Side-chain changes in a minibinder against a Tlde1 domain-containing protein

The starting design is a helical minibinder of 66 residues that rests its second and third helices against a loop region of the target, a Tlde1 domain-containing protein. All structures and all changes in binding described here are predictions, not measurements.

Target sequence: MSTPKTSPTDLNAFAWTYAQQSGDLEQDGRPVATGYSGANQGKNNPALQNVPNVGPIPCGRWTITGPPVDTQDHGPYVLRLEPAAETQTHARAGFLIHGDSKANPGTASHGCIILPRAIREQVWQSGDRELEVVAEIPAKKGKASDL

Starting design: QYVSKKDRRRFMKMIKEAKKLIKALDAEKAAKILGKIAEEFGHIEALEKTFNEVLNEFAEMKKALQ

Here is the predicted structure of the unmutated complex.
Amino acid sequence: MSTPKTSPTDLNAFAWTYAQQSGDLEQDGRPVATGYSGANQGKNNPALQNVPNVGPIPCGRWTITGPPVDTQDHGPYVLRLEPAAETQTHARAGFLIHGDSKANPGTASHGCIILPRAIREQVWQSGDRELEVVAEIPAKKGKASDL
Amino acid sequence: QYVSKKDRRRFMKMIKEAKKLIKALDAEKAAKILGKIAEEFGHIEALEKTFNEVLNEFAEMKKALQ
Repeated sequence: MSTPKTSPTDLNAFAWTYAQQSGDLEQDGRPVATGYSGANQGKNNPALQNVPNVGPIPCGRWTITGPPVDTQDHGPYVLRLEPAAETQTHARAGFLIHGDSKANPGTASHGCIILPRAIREQVWQSGDRELEVVAEIPAKKGKASDL
Repeated sequence: QYVSKKDRRRFMKMIKEAKKLIKALDAEKAAKILGKIAEEFGHIEALEKTFNEVLNEFAEMKKALQ
């Protein structure tokens, strides 16, 4: 079993961050990929995160639990997510990271995070199990001057 | 996909209830009925525009409650 790459004294140094509004996924502040979460007007919309089956995955801390599984309903290499005790889930449950719809791209989520297969493999194989969901990552807002 | 007149009337009744709850600033109850609308009707293209409009109303109400 691979271990996280942090030492016991490095708190949260290698956490994943997912931004609801942009769909951007970062590892340790570095851009990795862009996905999406939510359906209809809730897709990538923090204001609707408390609406079941519509809003994006709620803000807060989550644990990426494993192992990856192949499913009939959500395709191969699905990662499960468990909320931290303090995360406000708005009574929503069953959050996953899985792939997009081949038939209707952009429509695969009712709250789960959608990311490509290679990215889901990268997430799991990294050994980093901590994910923070935020509304947006400030450095991504509007301008790319800092990067 | 085709939507019967009966299903369209049921959809519109649920939309009206959601709008009432939004006007009453009852975010918790509004979110619950919007979630039910999404579950029952969210895949039906013919109803998508109307549903998206009420979701926008809810989002605006949530912003006003900040």

From binder helix 2, A31 lies against target N50 and V51, A38 meets target N53, and the backbone of G35 hydrogen-bonds to that same asparagine. From helix 3, F51, L55, F58 and A59 together cover a patch formed by target N40, Q41, L48, N50, V51 and V54. Binder N52 and N56 lean on target Q41, while binder K62 hydrogen-bonds to target N50 and the backbone of target A47. Each mutant is made from, and compared with, the best design so far, called the incumbent.

1. A31L is expected to give a weaker binder. The alanine on helix 2 fits against target N50 and V51, whereas the leucine mutant has no reliable placement on the target. A spot that suits a methyl group probably lacks room for a longer, branched chain.

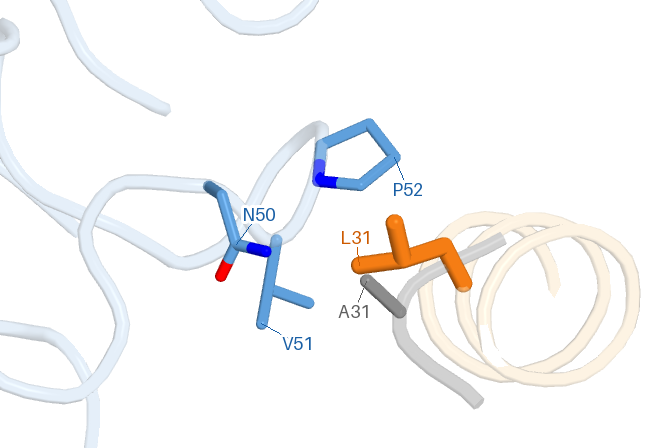
Binder mutation A31L, with the old side chain in gray, the new one in orange and target N50, V51 and P52 in blue. Only one of the repeated predictions is pictured each time, with dashes for its possible hydrogen bonds; the text goes by what most predictions agree on, which may be fewer bonds.

2. A31I is predicted to be damaging. The alanine's fit against target N50 and V51 again gives way to an uncertain complex. Isoleucine branches nearer the backbone than leucine does, so their shared outcome points to size more than to a particular shape.

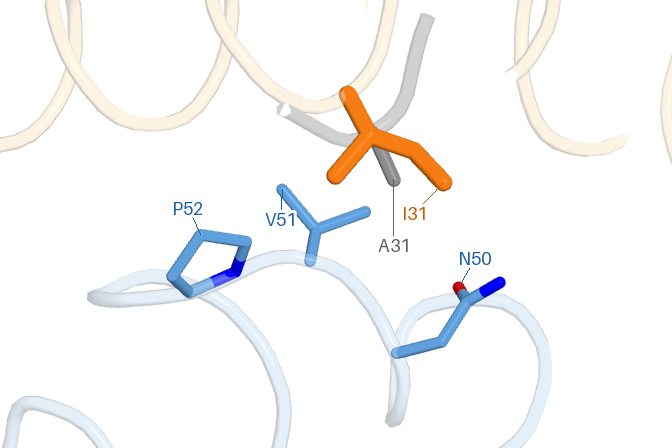
Binder mutation A31I beside target N50, V51 and P52.

3. E39I is predicted to be tolerated, with no clear gain. The glutamate on helix 2 only grazes target N53, and isoleucine settles against it, but binder G35 and A38 lose their contacts with that asparagine. Gain and loss may roughly cancel, and the mutation is not kept.

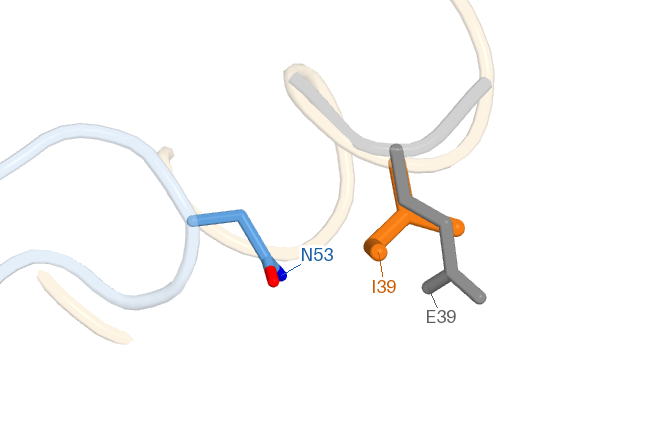
Binder mutation E39I next to target N53.

4. The G35V mutant is expected to be a weaker binder. The backbone of this helix 2 glycine hydrogen-bonds to target N53, and with valine no dependable arrangement emerges. Having no side chain, glycine plausibly lets the helix approach the loop more closely than valine can.

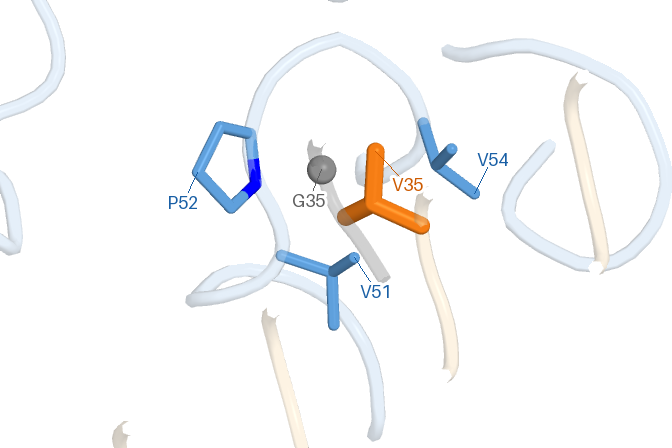
Binder mutation G35V with target V51, P52 and V54.

5. L34P is predicted to be damaging. The leucine makes only glancing contact with target V51, yet the mutant cannot be placed with confidence. Proline lacks the amide hydrogen that helical hydrogen bonding needs, so a distorted helix 2 is a likely cause.

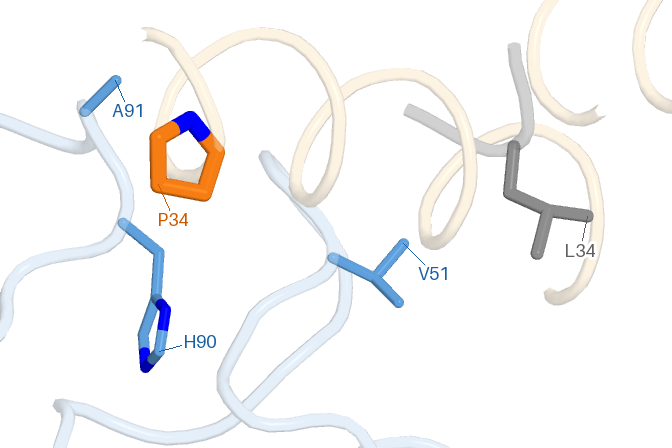
Binder mutation L34P, laid onto the earlier design's pose, with target V51, H90 and A91.

6. L55A is expected to yield a weaker binder. This helix 3 leucine reaches target Q41, L48 and V54, and shortening it leaves the binding mode unresolved. Alanine is presumably too small to fill the largely nonpolar space among those side chains.

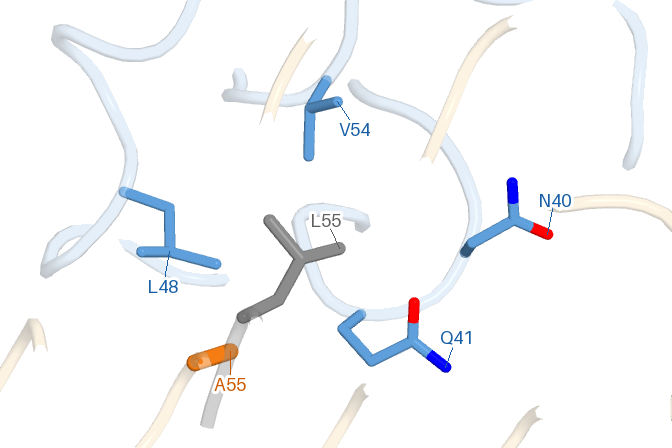
Binder mutation L55A among target N40, Q41, L48 and V54.

7. L55W is predicted to be damaging. Where leucine nestles among target Q41, L48 and V54, tryptophan gives no trustworthy complex. Taken with the alanine result, this suggests that a hydrophobic side chain must also be of matching size.

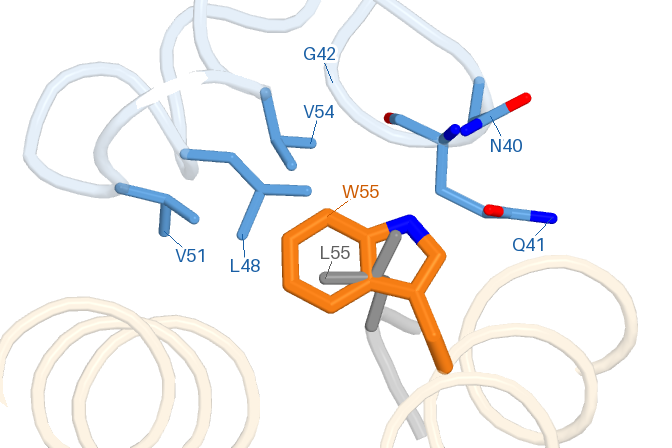
Binder mutation L55W with target N40, Q41, G42, L48, V51 and V54.

8. With A38N, the design is expected to be a weaker binder. The helix 2 alanine sits against target N53, but the mutant's position on the target is in doubt. Two asparagines can hydrogen-bond in principle, but here the larger side chain may simply crowd the loop.

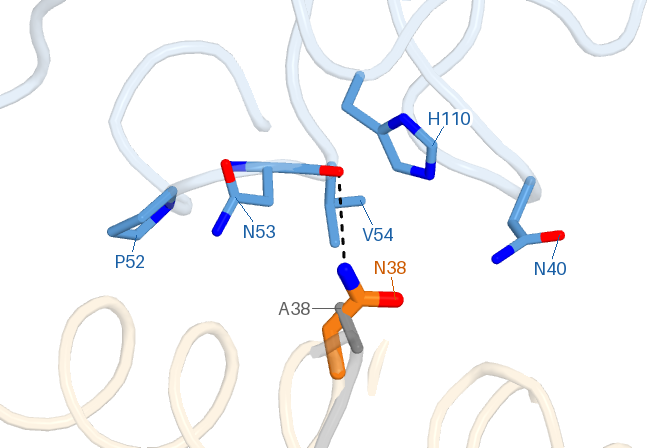
Binder mutation A38N with target N40, P52, N53, V54 and H110.

9. T50E is predicted to be advantageous. Neither residue at this helix 3 position keeps a lasting contact with the target, so the interface does not explain the gain. Glutamate favors helices more than threonine does, which could steady the binder itself. This mutant becomes the incumbent.

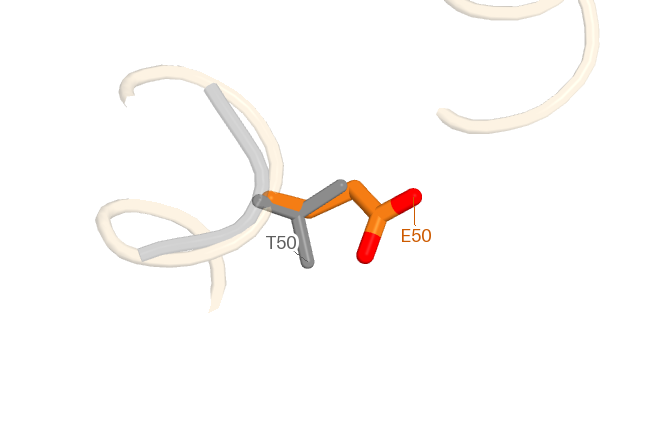
Binder mutation T50E, with no target residue near enough to be drawn.

10. G35Y is predicted to be severely damaging. With glycine the backbone bonds to target N53, while with tyrosine there is no convincing bound arrangement. As with valine, the likely trouble is a side chain pushed into a tight gap between helix and loop.

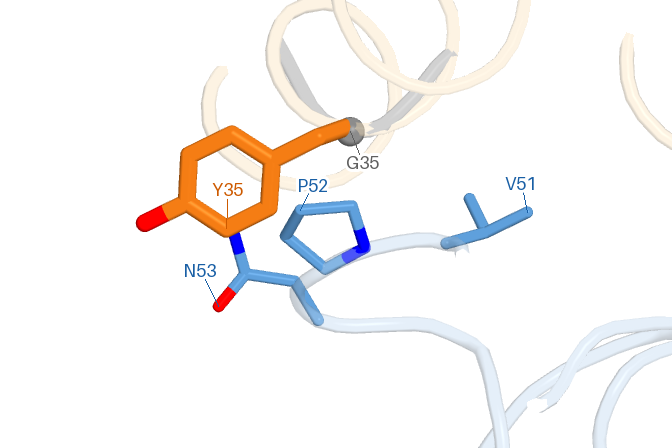
Binder mutation G35Y, overlaid on the earlier design's pose, with target V51, P52 and N53.

11. The L55N mutant is expected to be a much weaker binder. In the incumbent, the leucine rests on target Q41 and V54, and asparagine leaves the complex ill defined. The two side chains are broadly alike in shape, so the loss probably reflects a polar amide standing where nonpolar carbon is needed.

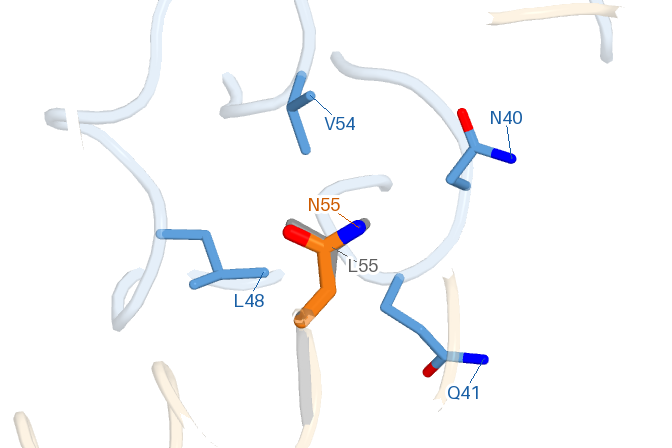
Binder mutation L55N, set on the earlier design's pose, with target N40, Q41, L48 and V54.

12. K62M is expected to make a much stronger binder. The lysine, near the end of helix 3, hydrogen-bonds to target N50 and the backbone of target A47, whereas methionine merely brushes both residues. The contacts alone do not account for the gain. One possibility is that the lysine's bonds fail to repay the cost of stripping water from its charge. The mutation joins T50E in the incumbent.

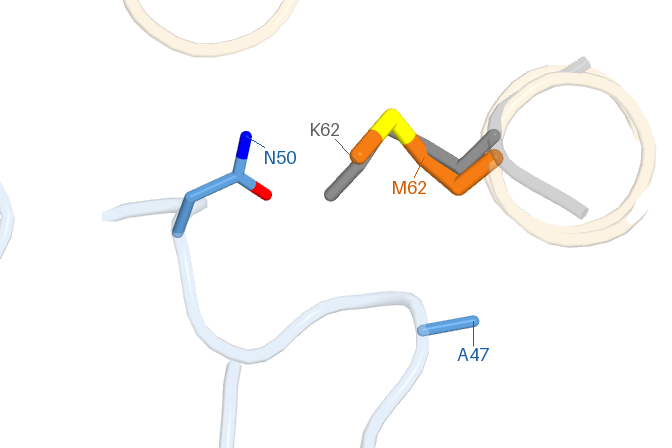
Binder mutation K62M beside target A47 and N50.

13. L55K is predicted to be highly damaging. Leucine's packing against target Q41 and V54 is replaced by no credible interface. Lysine would bring a charge into a sheltered, largely nonpolar site, which supports the inference that both size and hydrophobicity matter here.

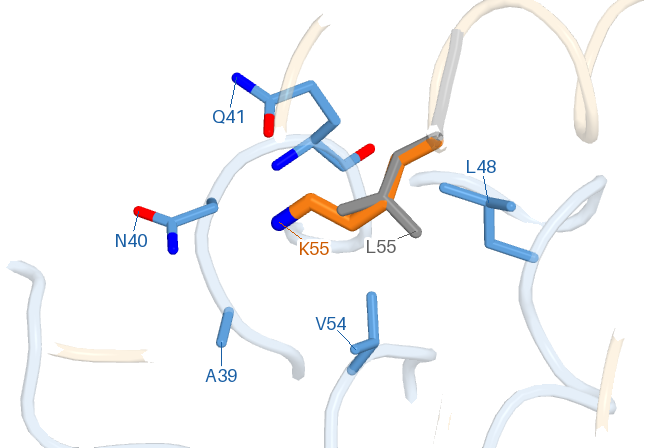
Binder mutation L55K, laid onto the earlier design's pose, with target A39, N40, Q41, L48 and V54.

14. E48Q is predicted to be tolerated, leaving binding about the same. Glutamate and glutamine on helix 3 both just skim target N40, so the charge seems to matter little at this edge of the interface. The incumbent keeps E48.

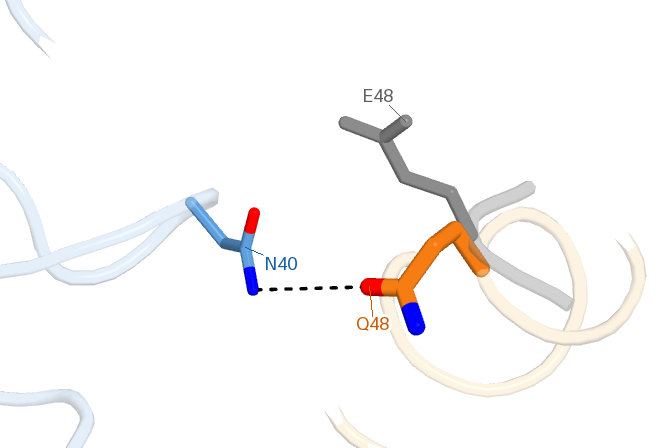
Binder mutation E48Q next to target N40.

15. A31G is expected to produce a weaker binder. Alanine's close contact with target N50 and V51 fades to a light touch on these and target P52, although the backbone of binder A27 gains a hydrogen bond to target N50. That bond apparently cannot make up for the missing methyl group and a more flexible helix. Alanine thus fares better than both smaller and larger replacements.

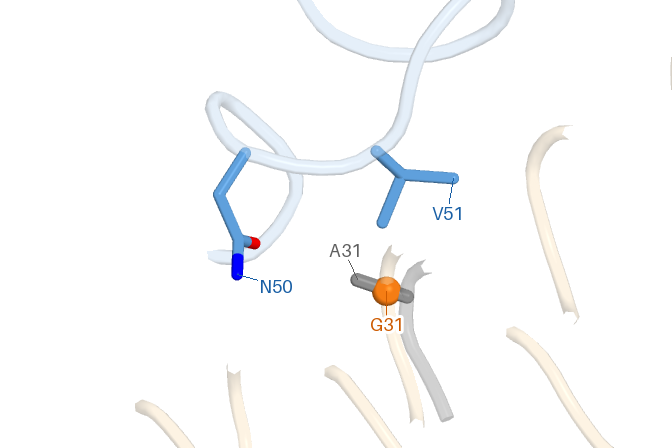
Binder mutation A31G beside target N50 and V51.

16. L34W is predicted to be severely damaging. The leucine hardly reaches target V51, yet the tryptophan mutant finds no assured seat on the target. Together with the proline result, this hints that L34 supports the shape of the binding face, which a bulky ring could disturb.

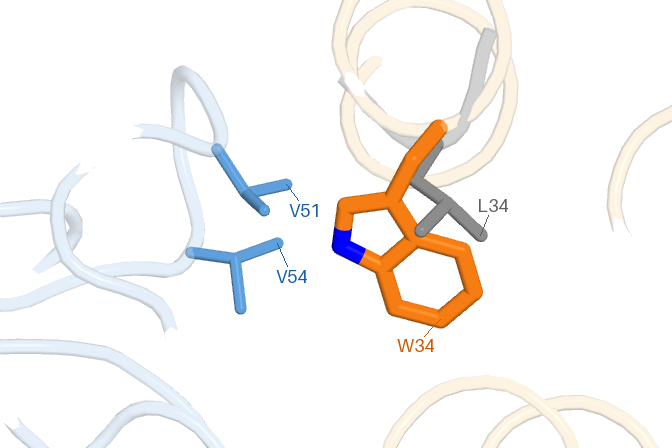
Binder mutation L34W, overlaid on the earlier design's pose, with target V51 and V54.

17. N56D is predicted to be advantageous. In the incumbent, this helix 3 asparagine is only in faint contact with target Q41, while aspartate both presses against it and hydrogen-bonds to it. Nearby, binder N52 gains a hydrogen bond to target N40, and binder L55 now meets N40 too. A carboxylate is a good acceptor for a glutamine amide, and the pairing may draw the helix closer to the loop. The mutation is kept.

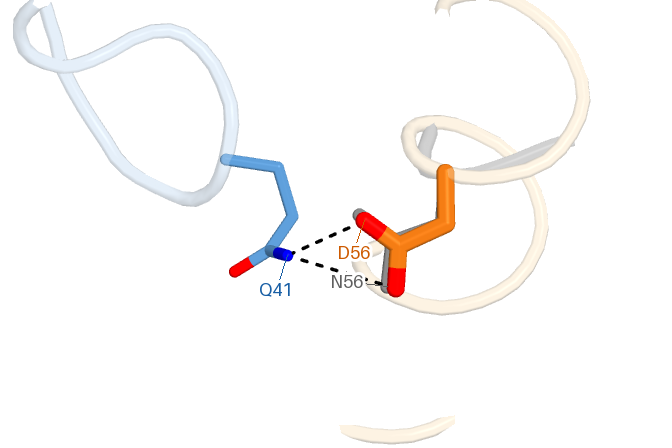
Binder mutation N56D next to target Q41.

The best design overall carries T50E, K62M and N56D. It is expected to be a much stronger binder than the starting design, and its interface is modelled with confidence.

Final design: QYVSKKDRRRFMKMIKEAKKLIKALDAEKAAKILGKIAEEFGHIEALEKEFNEVLDEFAEMMKALQ

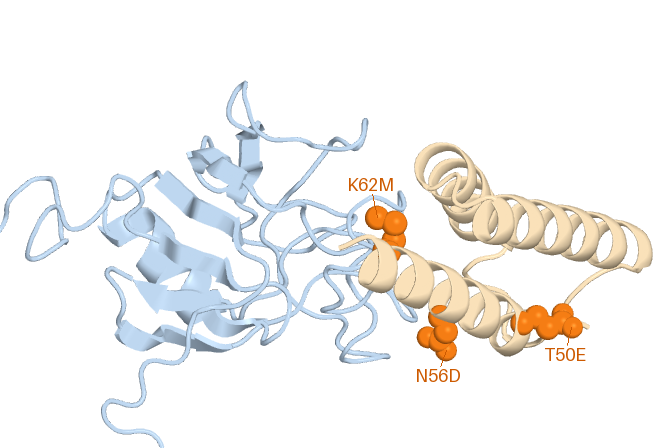
The whole final complex, with the target in pale blue, the binder in pale orange and the side chains that differ from the start as orange spheres.

For this target, the predictions favor a closely fitted hydrophobic face on binder helix 3. L55 lies at its center, against target N40, Q41, L48 and V54, and leucine is preferred over the smaller, larger, polar and charged alternatives tried. Binder F51 covers target N40 and V54, F58 covers target L48, N50 and V51, and A59 meets target L48, although no mutant tests these positions.

Around that face, the predictions favor hydrogen-bonding partners for the target's amides, with binder D56 paired to target Q41 and binder N52 to target N40. At binder position 62, uncharged methionine is strongly preferred to lysine, and in the final design it lies with binder K63 against target A47. Away from the contact surface, glutamate is favored over threonine at binder position 50.

On helix 2, the predictions favor small residues facing the target's N50 to N53 stretch: alanine at 31 and 38 and glycine at 35, with leucine retained at 34. The changes to avoid in the binder are added bulk at those small positions, glycine at 31, proline or tryptophan at 34, and departures from leucine's size and nonpolar character at 55.